The target is a bacterial methylated-DNA--[protein]-cysteine S-methyltransferase: MEQGTERPDQLQEAVEQMEAYFAKKRTSFQLPLDFSGVGSDFQREVYGELLKVEHGHVTTYGEIARAVGKPDQARAVGQAVSANPILIVVPCHRVIASNGRLTGFSGGLRRKVALLRMEGVEVEGVSPNSRVHPEVIPLDL

The starting binder is a nanobody, numbered sequentially along its chain: QVQLVETGGGLVQPGGSLRLSCTASGFDFEEGLVTWYRQAPGKQRELVAVIVPLLDLINYTDSVRGRFTISRDNTKNMVYLQMNSLKPEDTAVYYCNVNRNKSWGQGTQVTVSS

Co-folded model of the target and the binder:
Amino acid sequence: MEQGTERPDQLQEAVEQMEAYFAKKRTSFQLPLDFSGVGSDFQREVYGELLKVEHGHVTTYGEIARAVGKPDQARAVGQAVSANPILIVVPCHRVIASNGRLTGFSGGLRRKVALLRMEGVEVEGVSPNSRVHPEVIPLDL
Amino acid sequence: QVQLVETGGGLVQPGGSLRLSCTASGFDFEEGLVTWYRQAPGKQRELVAVIVPLLDLINYTDSVRGRFTISRDNTKNMVYLQMNSLKPEDTAVYYCNVNRNKSWGQGTQVTVSS
Repeated sequence: MEQGTERPDQLQEAVEQMEAYFAKKRTSFQLPLDFSGVGSDFQREVYGELLKVEHGHVTTYGEIARAVGKPDQARAVGQAVSANPILIVVPCHRVIASNGRLTGFSGGLRRKVALLRMEGVEVEGVSPNSRVHPEVIPLDL
Repeated sequence: QVQLVETGGGLVQPGGSLRLSCTASGFDFEEGLVTWYRQAPGKQRELVAVIVPLLDLINYTDSVRGRFTISRDNTKNMVYLQMNSLKPEDTAVYYCNVNRNKSWGQGTQVTVSS
């Protein structure tokens, strides 16, 4: 509650949290997010589900589509993910194909892999077809 | 450990320009979040500018927006702060940092004499 109601200098707070993230001292962000630059309710729902994907974990376009109640729209999820206006904070780097492959990333695959590896996710390479291996965490979590 | 060196400060008249440089040993700036901070006498160190490693997203504190420009030259492993239209209130010691490394450099003094 108190965090969500006091935003006197959002740039400095965001930079401090990003500094801690890149220094591996923080795994999540506590920032007010403004999606007013996104065009649809669907996109906002997708970003809401993305925010639930924790540091060091991945999800798939299909899983996001199911979570927003539109299980046949994984391609549209991919379009929403690629339009993400707040990279890193909205963790689109954590979304992969259902077959376990990287596919794409707005910032380039090299950067997607670097973010995933920084978060402890094993990634075989830097191509769209490279496989991502989940953390060593029980799969039935 | 990362060692940071700031250069390019000096004495300048209001309205003048300076270009600060930041170098680091032990870290590639391309992969790090790079910040410029400044500290005026009697004040806390405050953020001036940031360049985020992905997509080179750049932002500035409001008091310098439109006057200062941060840039990165990855081939030289250098970051710059171009400061234009300088004002007396920009007088401070300027520091760069990468991923909020605990070991700050000595900084570089910028003095804008009224």

The site includes a target helix carrying L11, V15, M18, E19 and F22, plus a hydrophobic patch around L87 and L115, beside R111. All structures and binding changes here are computed, not measured. Each mutant is built on and compared with the working design, the best one so far, and swaps always refer to the binder.

## Mutant 1

V50->L + L54->E + N99->Y changes contacts with target V15 (CDR2's V50), R111 and L115 (CDR2's L54), and F22 (CDR3's N99). The predicted effect is strongly unfavorable, so the starting binder stays. No reliable pose emerges. Crowding or a charge beside L115 could be responsible, but the swaps can't be separated here.

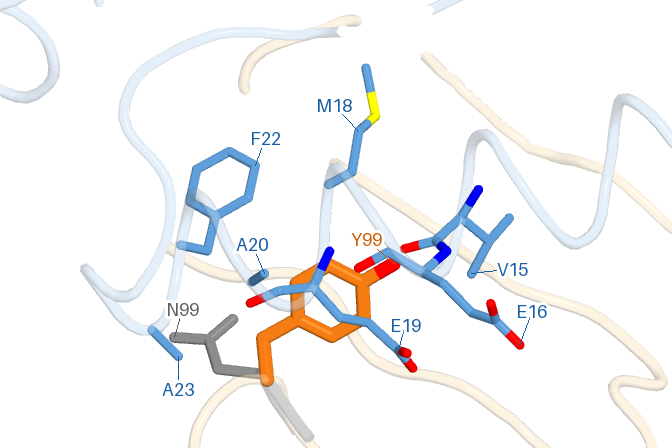
N99->Y laid onto the earlier pose near target E19, F22 and A23, with the old side chain gray, the new one orange and target residues blue. Dashes in these pictures mark polar contacts in a single prediction; the text follows the consensus of the predictions, so the two can differ.

## Mutant 2

In L33->I + L54->M + L55->F, CDR1's L33 starts against target M18 and F22, L54 against R111 and L115, and CDR2's L55 against L87 and G107. The working design is the better predicted binder of the two. The mutant's placement is uncertain, and keeping all these positions hydrophobic is apparently not enough.

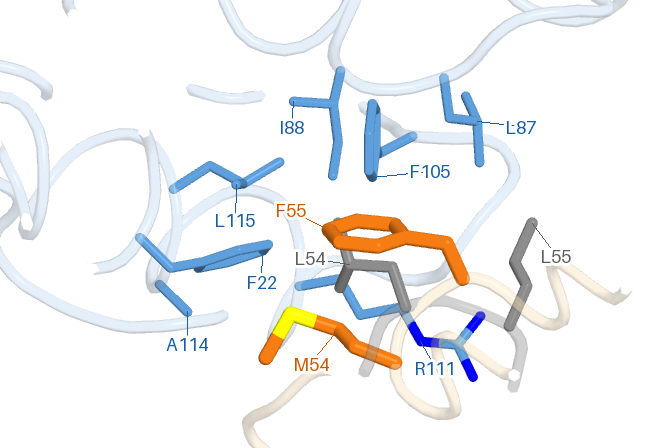
L55->F and L54->M near target L87, I88, R111 and L115.

## Mutant 3

T35->L + L54->F + L55->I alters the same leucine pair and CDR1's T35, which hydrogen-bonds to target E19. With these swaps in, predicted affinity falls. There is no dependable pose, though leucine's inability to replace that hydrogen bond is one possible cause.

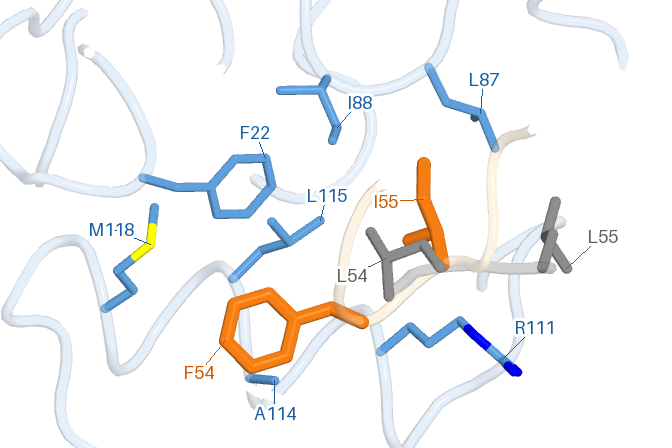
L54->F and L55->I near target F22, L87, R111 and L115.

## Mutant 4

R100->L replaces a CDR3 arginine lying against target E19. Predicted binding worsens. The complex is poorly defined, but losing a positive charge beside a glutamate is a plausible cost.

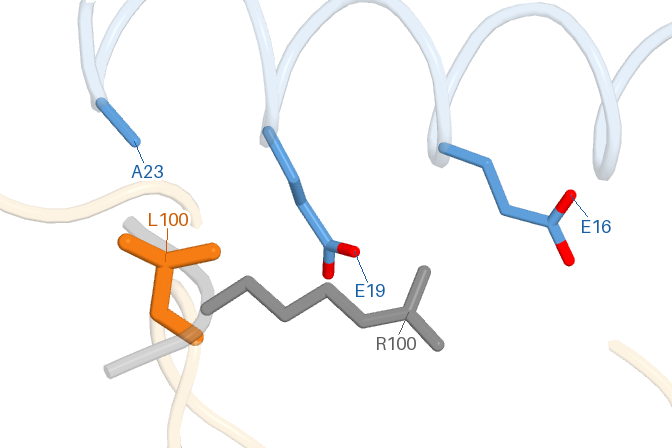
R100->L near target E16, E19 and A23.

## Mutant 5

T35->E + N59->D + N99->Y replaces T35, bonded to target E19, CDR2's N59, resting on L11, and N99, resting on F22. Adding these should make binding much weaker. No convincing pose results. Repulsion between the new E35 and target E19 is a suspect, though any swap could contribute.

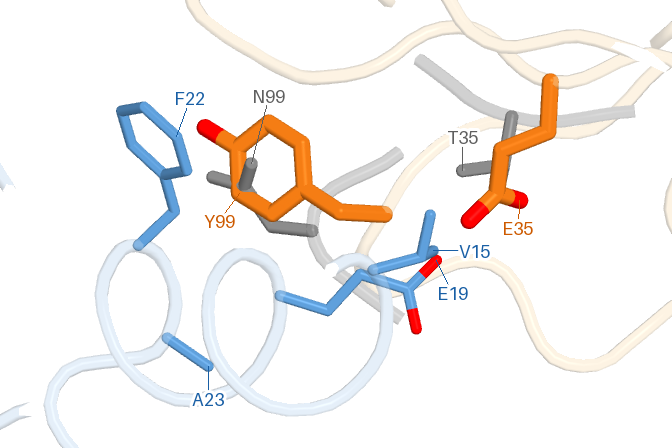
N99->Y and T35->E near target V15, E19 and F22.

## Mutant 6

L54->M alone changes the side chain against target R111 and L115. The computed effect is unfavorable. Without a settled pose I can only infer that leucine's compact, branched shape fits better than flexible methionine.

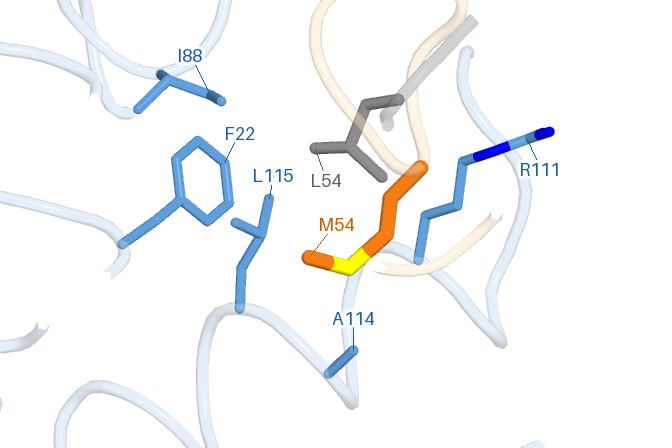
L54->M near target R111, A114 and L115.

## Mutant 7

T35->K puts lysine where threonine hydrogen-bonds to target E19. Between this mutant and the working design, the prediction favors the working design. The mutant has no clear placement. Lysine complements the charge, but may be too long for a spot that threonine already spans.

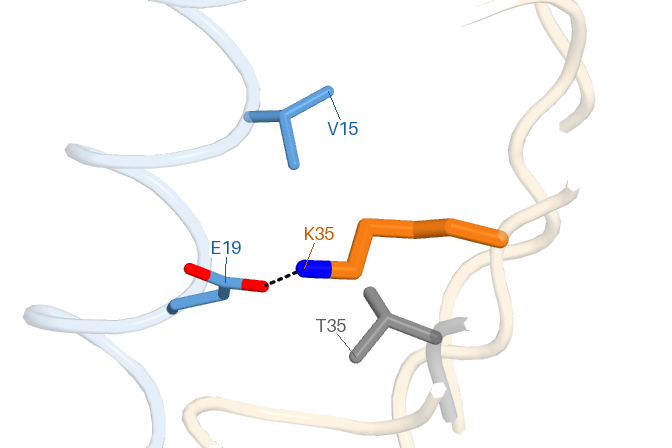
T35->K near target V15 and E19.

## Mutant 8

In E30->D + L55->F + N99->F, CDR1's E30 originally grazes target R111, L55 meets L87 and G107, and N99 meets F22. Put these in and modelled affinity drops. The pose is unresolved, so contacts can't say which swap is responsible.

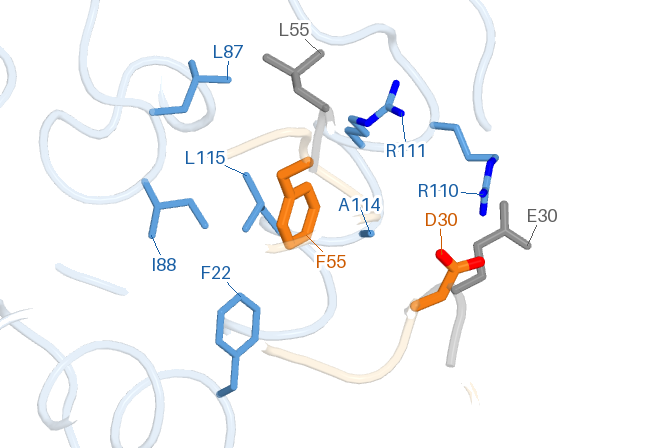
L55->F and E30->D near target L87, R110, R111 and L115.

## Mutant 9

E30->N + L54->M + L55->S changes that glancing contact with target R111, along with the leucines facing L115 and L87. Binding worsens in the prediction, again without a trustworthy pose. L54->M is unfavorable by itself, and serine probably offers the hydrophobic patch little.

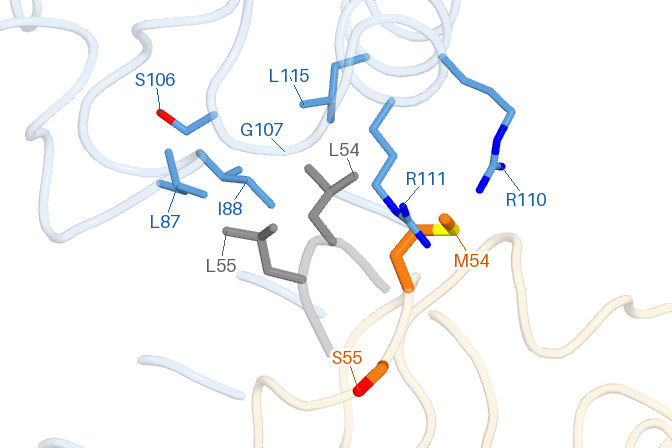
L54->M and L55->S laid onto the earlier pose near target L87, R111 and L115.

## Mutant 10

T35->D trades the hydroxyl bonded to target E19 for a carboxylate. This should make binding far weaker. No firm pose is found, and like-charge repulsion is the likely reason. Leucine, glutamate, lysine and aspartate here all appear in losing mutants, suggesting a need for something small, neutral and polar.

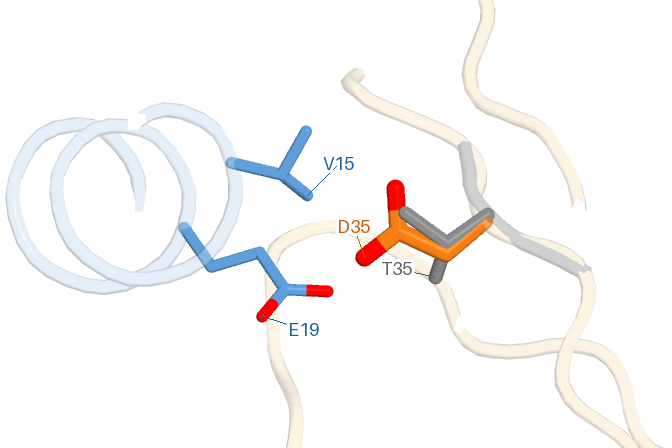
T35->D laid onto the earlier pose near target V15 and E19.

## Mutant 11

L55->F alone replaces the leucine touching target L87 and G107. The predicted effect is favorable, and this becomes the working design. F55 keeps L87 and reaches I88, F105, R111 and L115, so the ring probably fills the patch more completely. The accompanying swaps in mutants 2 and 8 evidently mask this benefit.

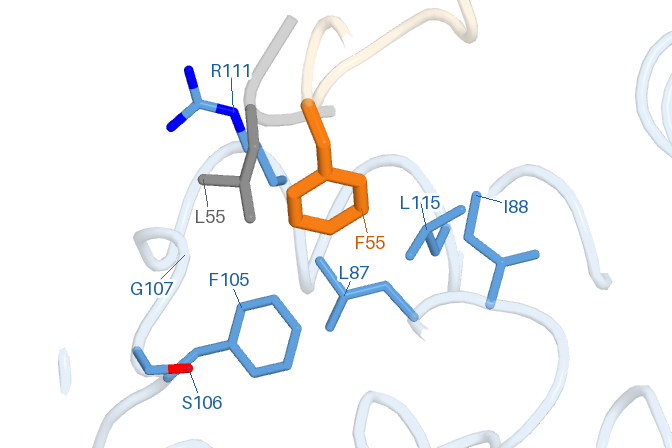
L55->F among target L87, I88, F105, R111 and L115.

## Mutant 12

V50->L enlarges the residue sitting on target V15. Of the two, the working design is by far the better predicted binder. The mutant can't be placed reliably. A snug contact with no room for a longer side chain would explain this and fit mutant 1.

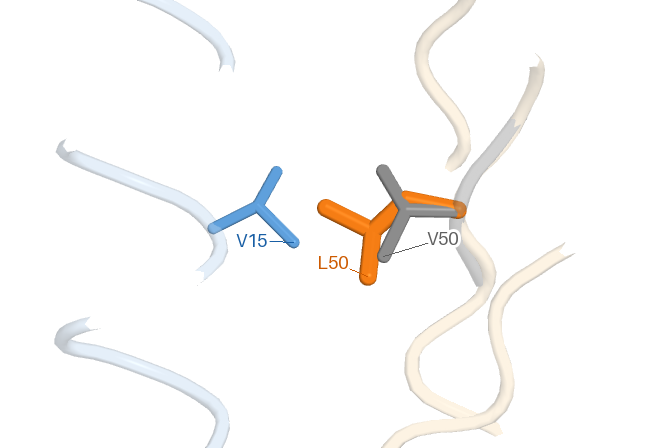
V50->L laid onto the earlier pose beside target V15.

## Mutant 13

N99->S shortens a residue that, in the working design, lies against target F22 and A23. With serine there, predicted affinity falls sharply. The pose is uncertain, but serine may be too short to maintain those contacts.

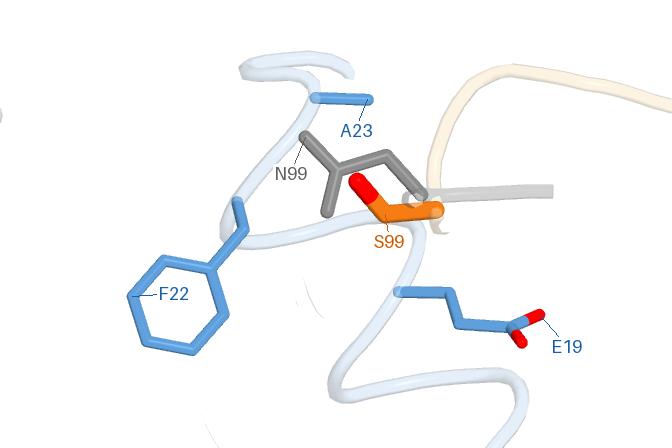
N99->S near target E19, F22 and A23.

## Mutant 14

V52->I adds a carbon to a CDR2 residue touching target F22. Modelled binding worsens. I52 still touches F22, so the contacts don't explain the loss.

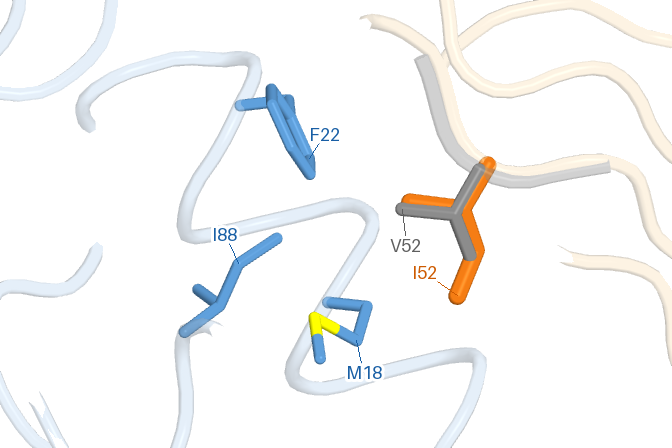
V52->I near target M18, F22 and I88.

## Mutant 15

L54->D replaces a leucine that now nestles against target R111, A114 and L115, with a backbone hydrogen bond to R111. The swap should weaken binding greatly. No credible pose remains. Despite the nearby arginine, this position seems to need nonpolar packing of a particular shape, consistent with the glutamate, methionine and phenylalanine mutants.

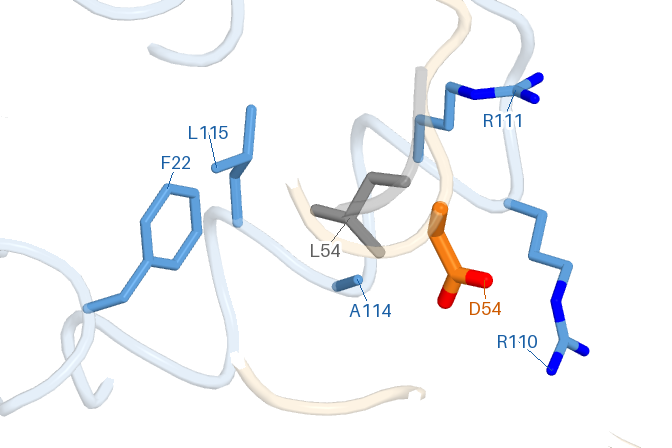
L54->D near target R110, R111, A114 and L115.

## Mutant 16

N99->F puts a ring where asparagine meets target F22 and A23. The computed effect is strongly unfavorable, with no well-defined pose. Since serine also loses, as do the tyrosine combinations, asparagine's size and polar amide may both matter.

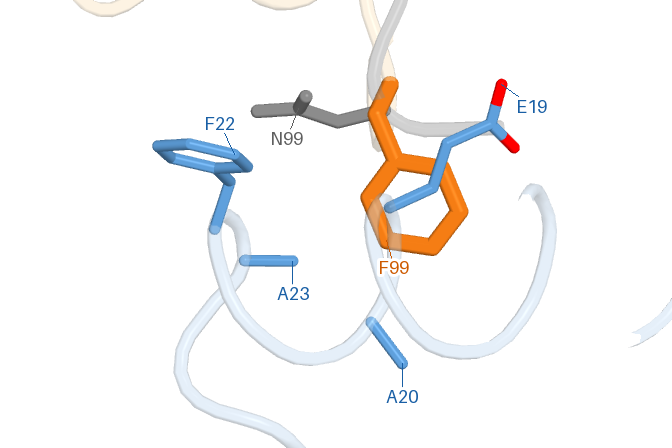
N99->F near target E19, F22 and A23.

## Mutant 17

In F29->L + V52->I + L57->I, CDR1's F29 has no persistent target contact, V52 touches target F22, and CDR2's L57 just brushes L87. The mutant is much the better predicted binder and becomes the working design.

L29 still makes no lasting contact, I52 stays on target F22, and I57 meets M1. Binder E30 and D56 gain salt bridges to target R110 and R111, respectively. Meanwhile binder P53 leaves target F22, binder L54 leaves A114 and L115, and binder K102 approaches the like-charged K25. The loops may be resettling in a way that favors the salt bridges. No single swap earns the credit, and V52->I alone is unfavorable.

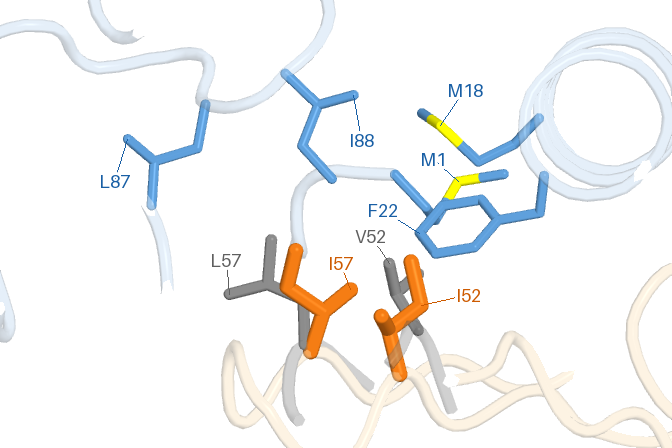
V52->I and L57->I near target M1, M18, F22 and L87.

## Mutant 18

In G32->S + F55->Y + I57->M, CDR1's G32 skims target F22, F55 lies against I88, R111 and L115, and I57 touches M1. With these in, predicted affinity falls steeply, so the working design stays.

S32 has no stable contact, Y55 adds target L87, F105 and G107, and M57 moves to L87 and I88. Binder I52, P53 and L54 also gain packing. However, the salt bridges from binder E30 and D56 disappear, as does the hydrogen bond from framework Y37 to target E19. The extra packing probably can't repay those losses, whichever swap causes them.

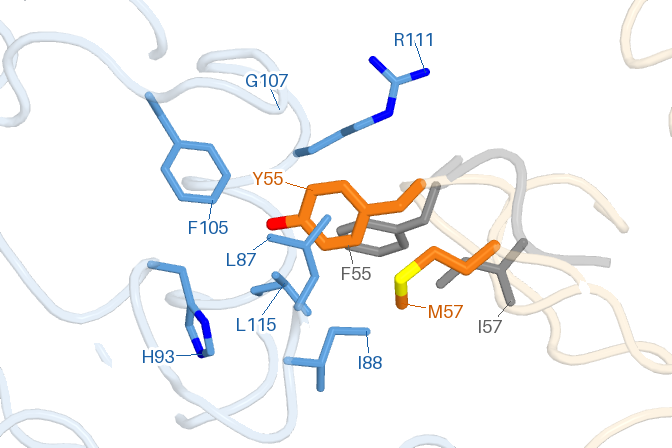
F55->Y and I57->M near target L87, I88, F105 and R111.

## What this target wants

The best design is mutant 17, carrying F29->L + V52->I + L55->F + L57->I: QVQLVETGGGLVQPGGSLRLSCTASGFDLEEGLVTWYRQAPGKQRELVAVIIPLFDIINYTDSVRGRFTISRDNTKNMVYLQMNSLKPEDTAVYYCNVNRNKSWGQGTQVTVSS

It is predicted to bind far better than the start, with moderate confidence in the modelled interface.

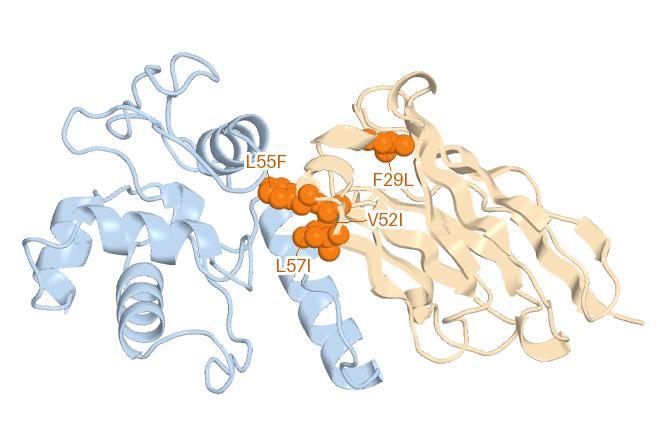
The final complex, with the target pale blue, the binder pale orange and side chains that differ from the start as orange spheres.

Along the target's L11-to-A23 helix, the predictions favor closely fitted side chains. Binder L47 and V50 cover target V15, while L33 and I52 cover F22. Target E19 takes hydrogen bonds from binder T35 and Y37 and a salt bridge from R100. Binder N99 rests on target F22 and A23 and hydrogen-bonds to the F22 backbone.

Around target R111, they favor leucine at binder position 54 and phenylalanine at 55, whose ring reaches target I88 and L115. Acidic neighbors complete the fit: binder E30 and E31 pair with target R110, and D56 with R111. L29, I52 and I57 are supported only as a set.

The predictions argue against charge at binder positions 35 or 54, methionine at 54, extra length at 50, serine or aromatic rings at 99, and leucine in place of R100. They also disfavor extra packing that comes at the expense of the polar contacts.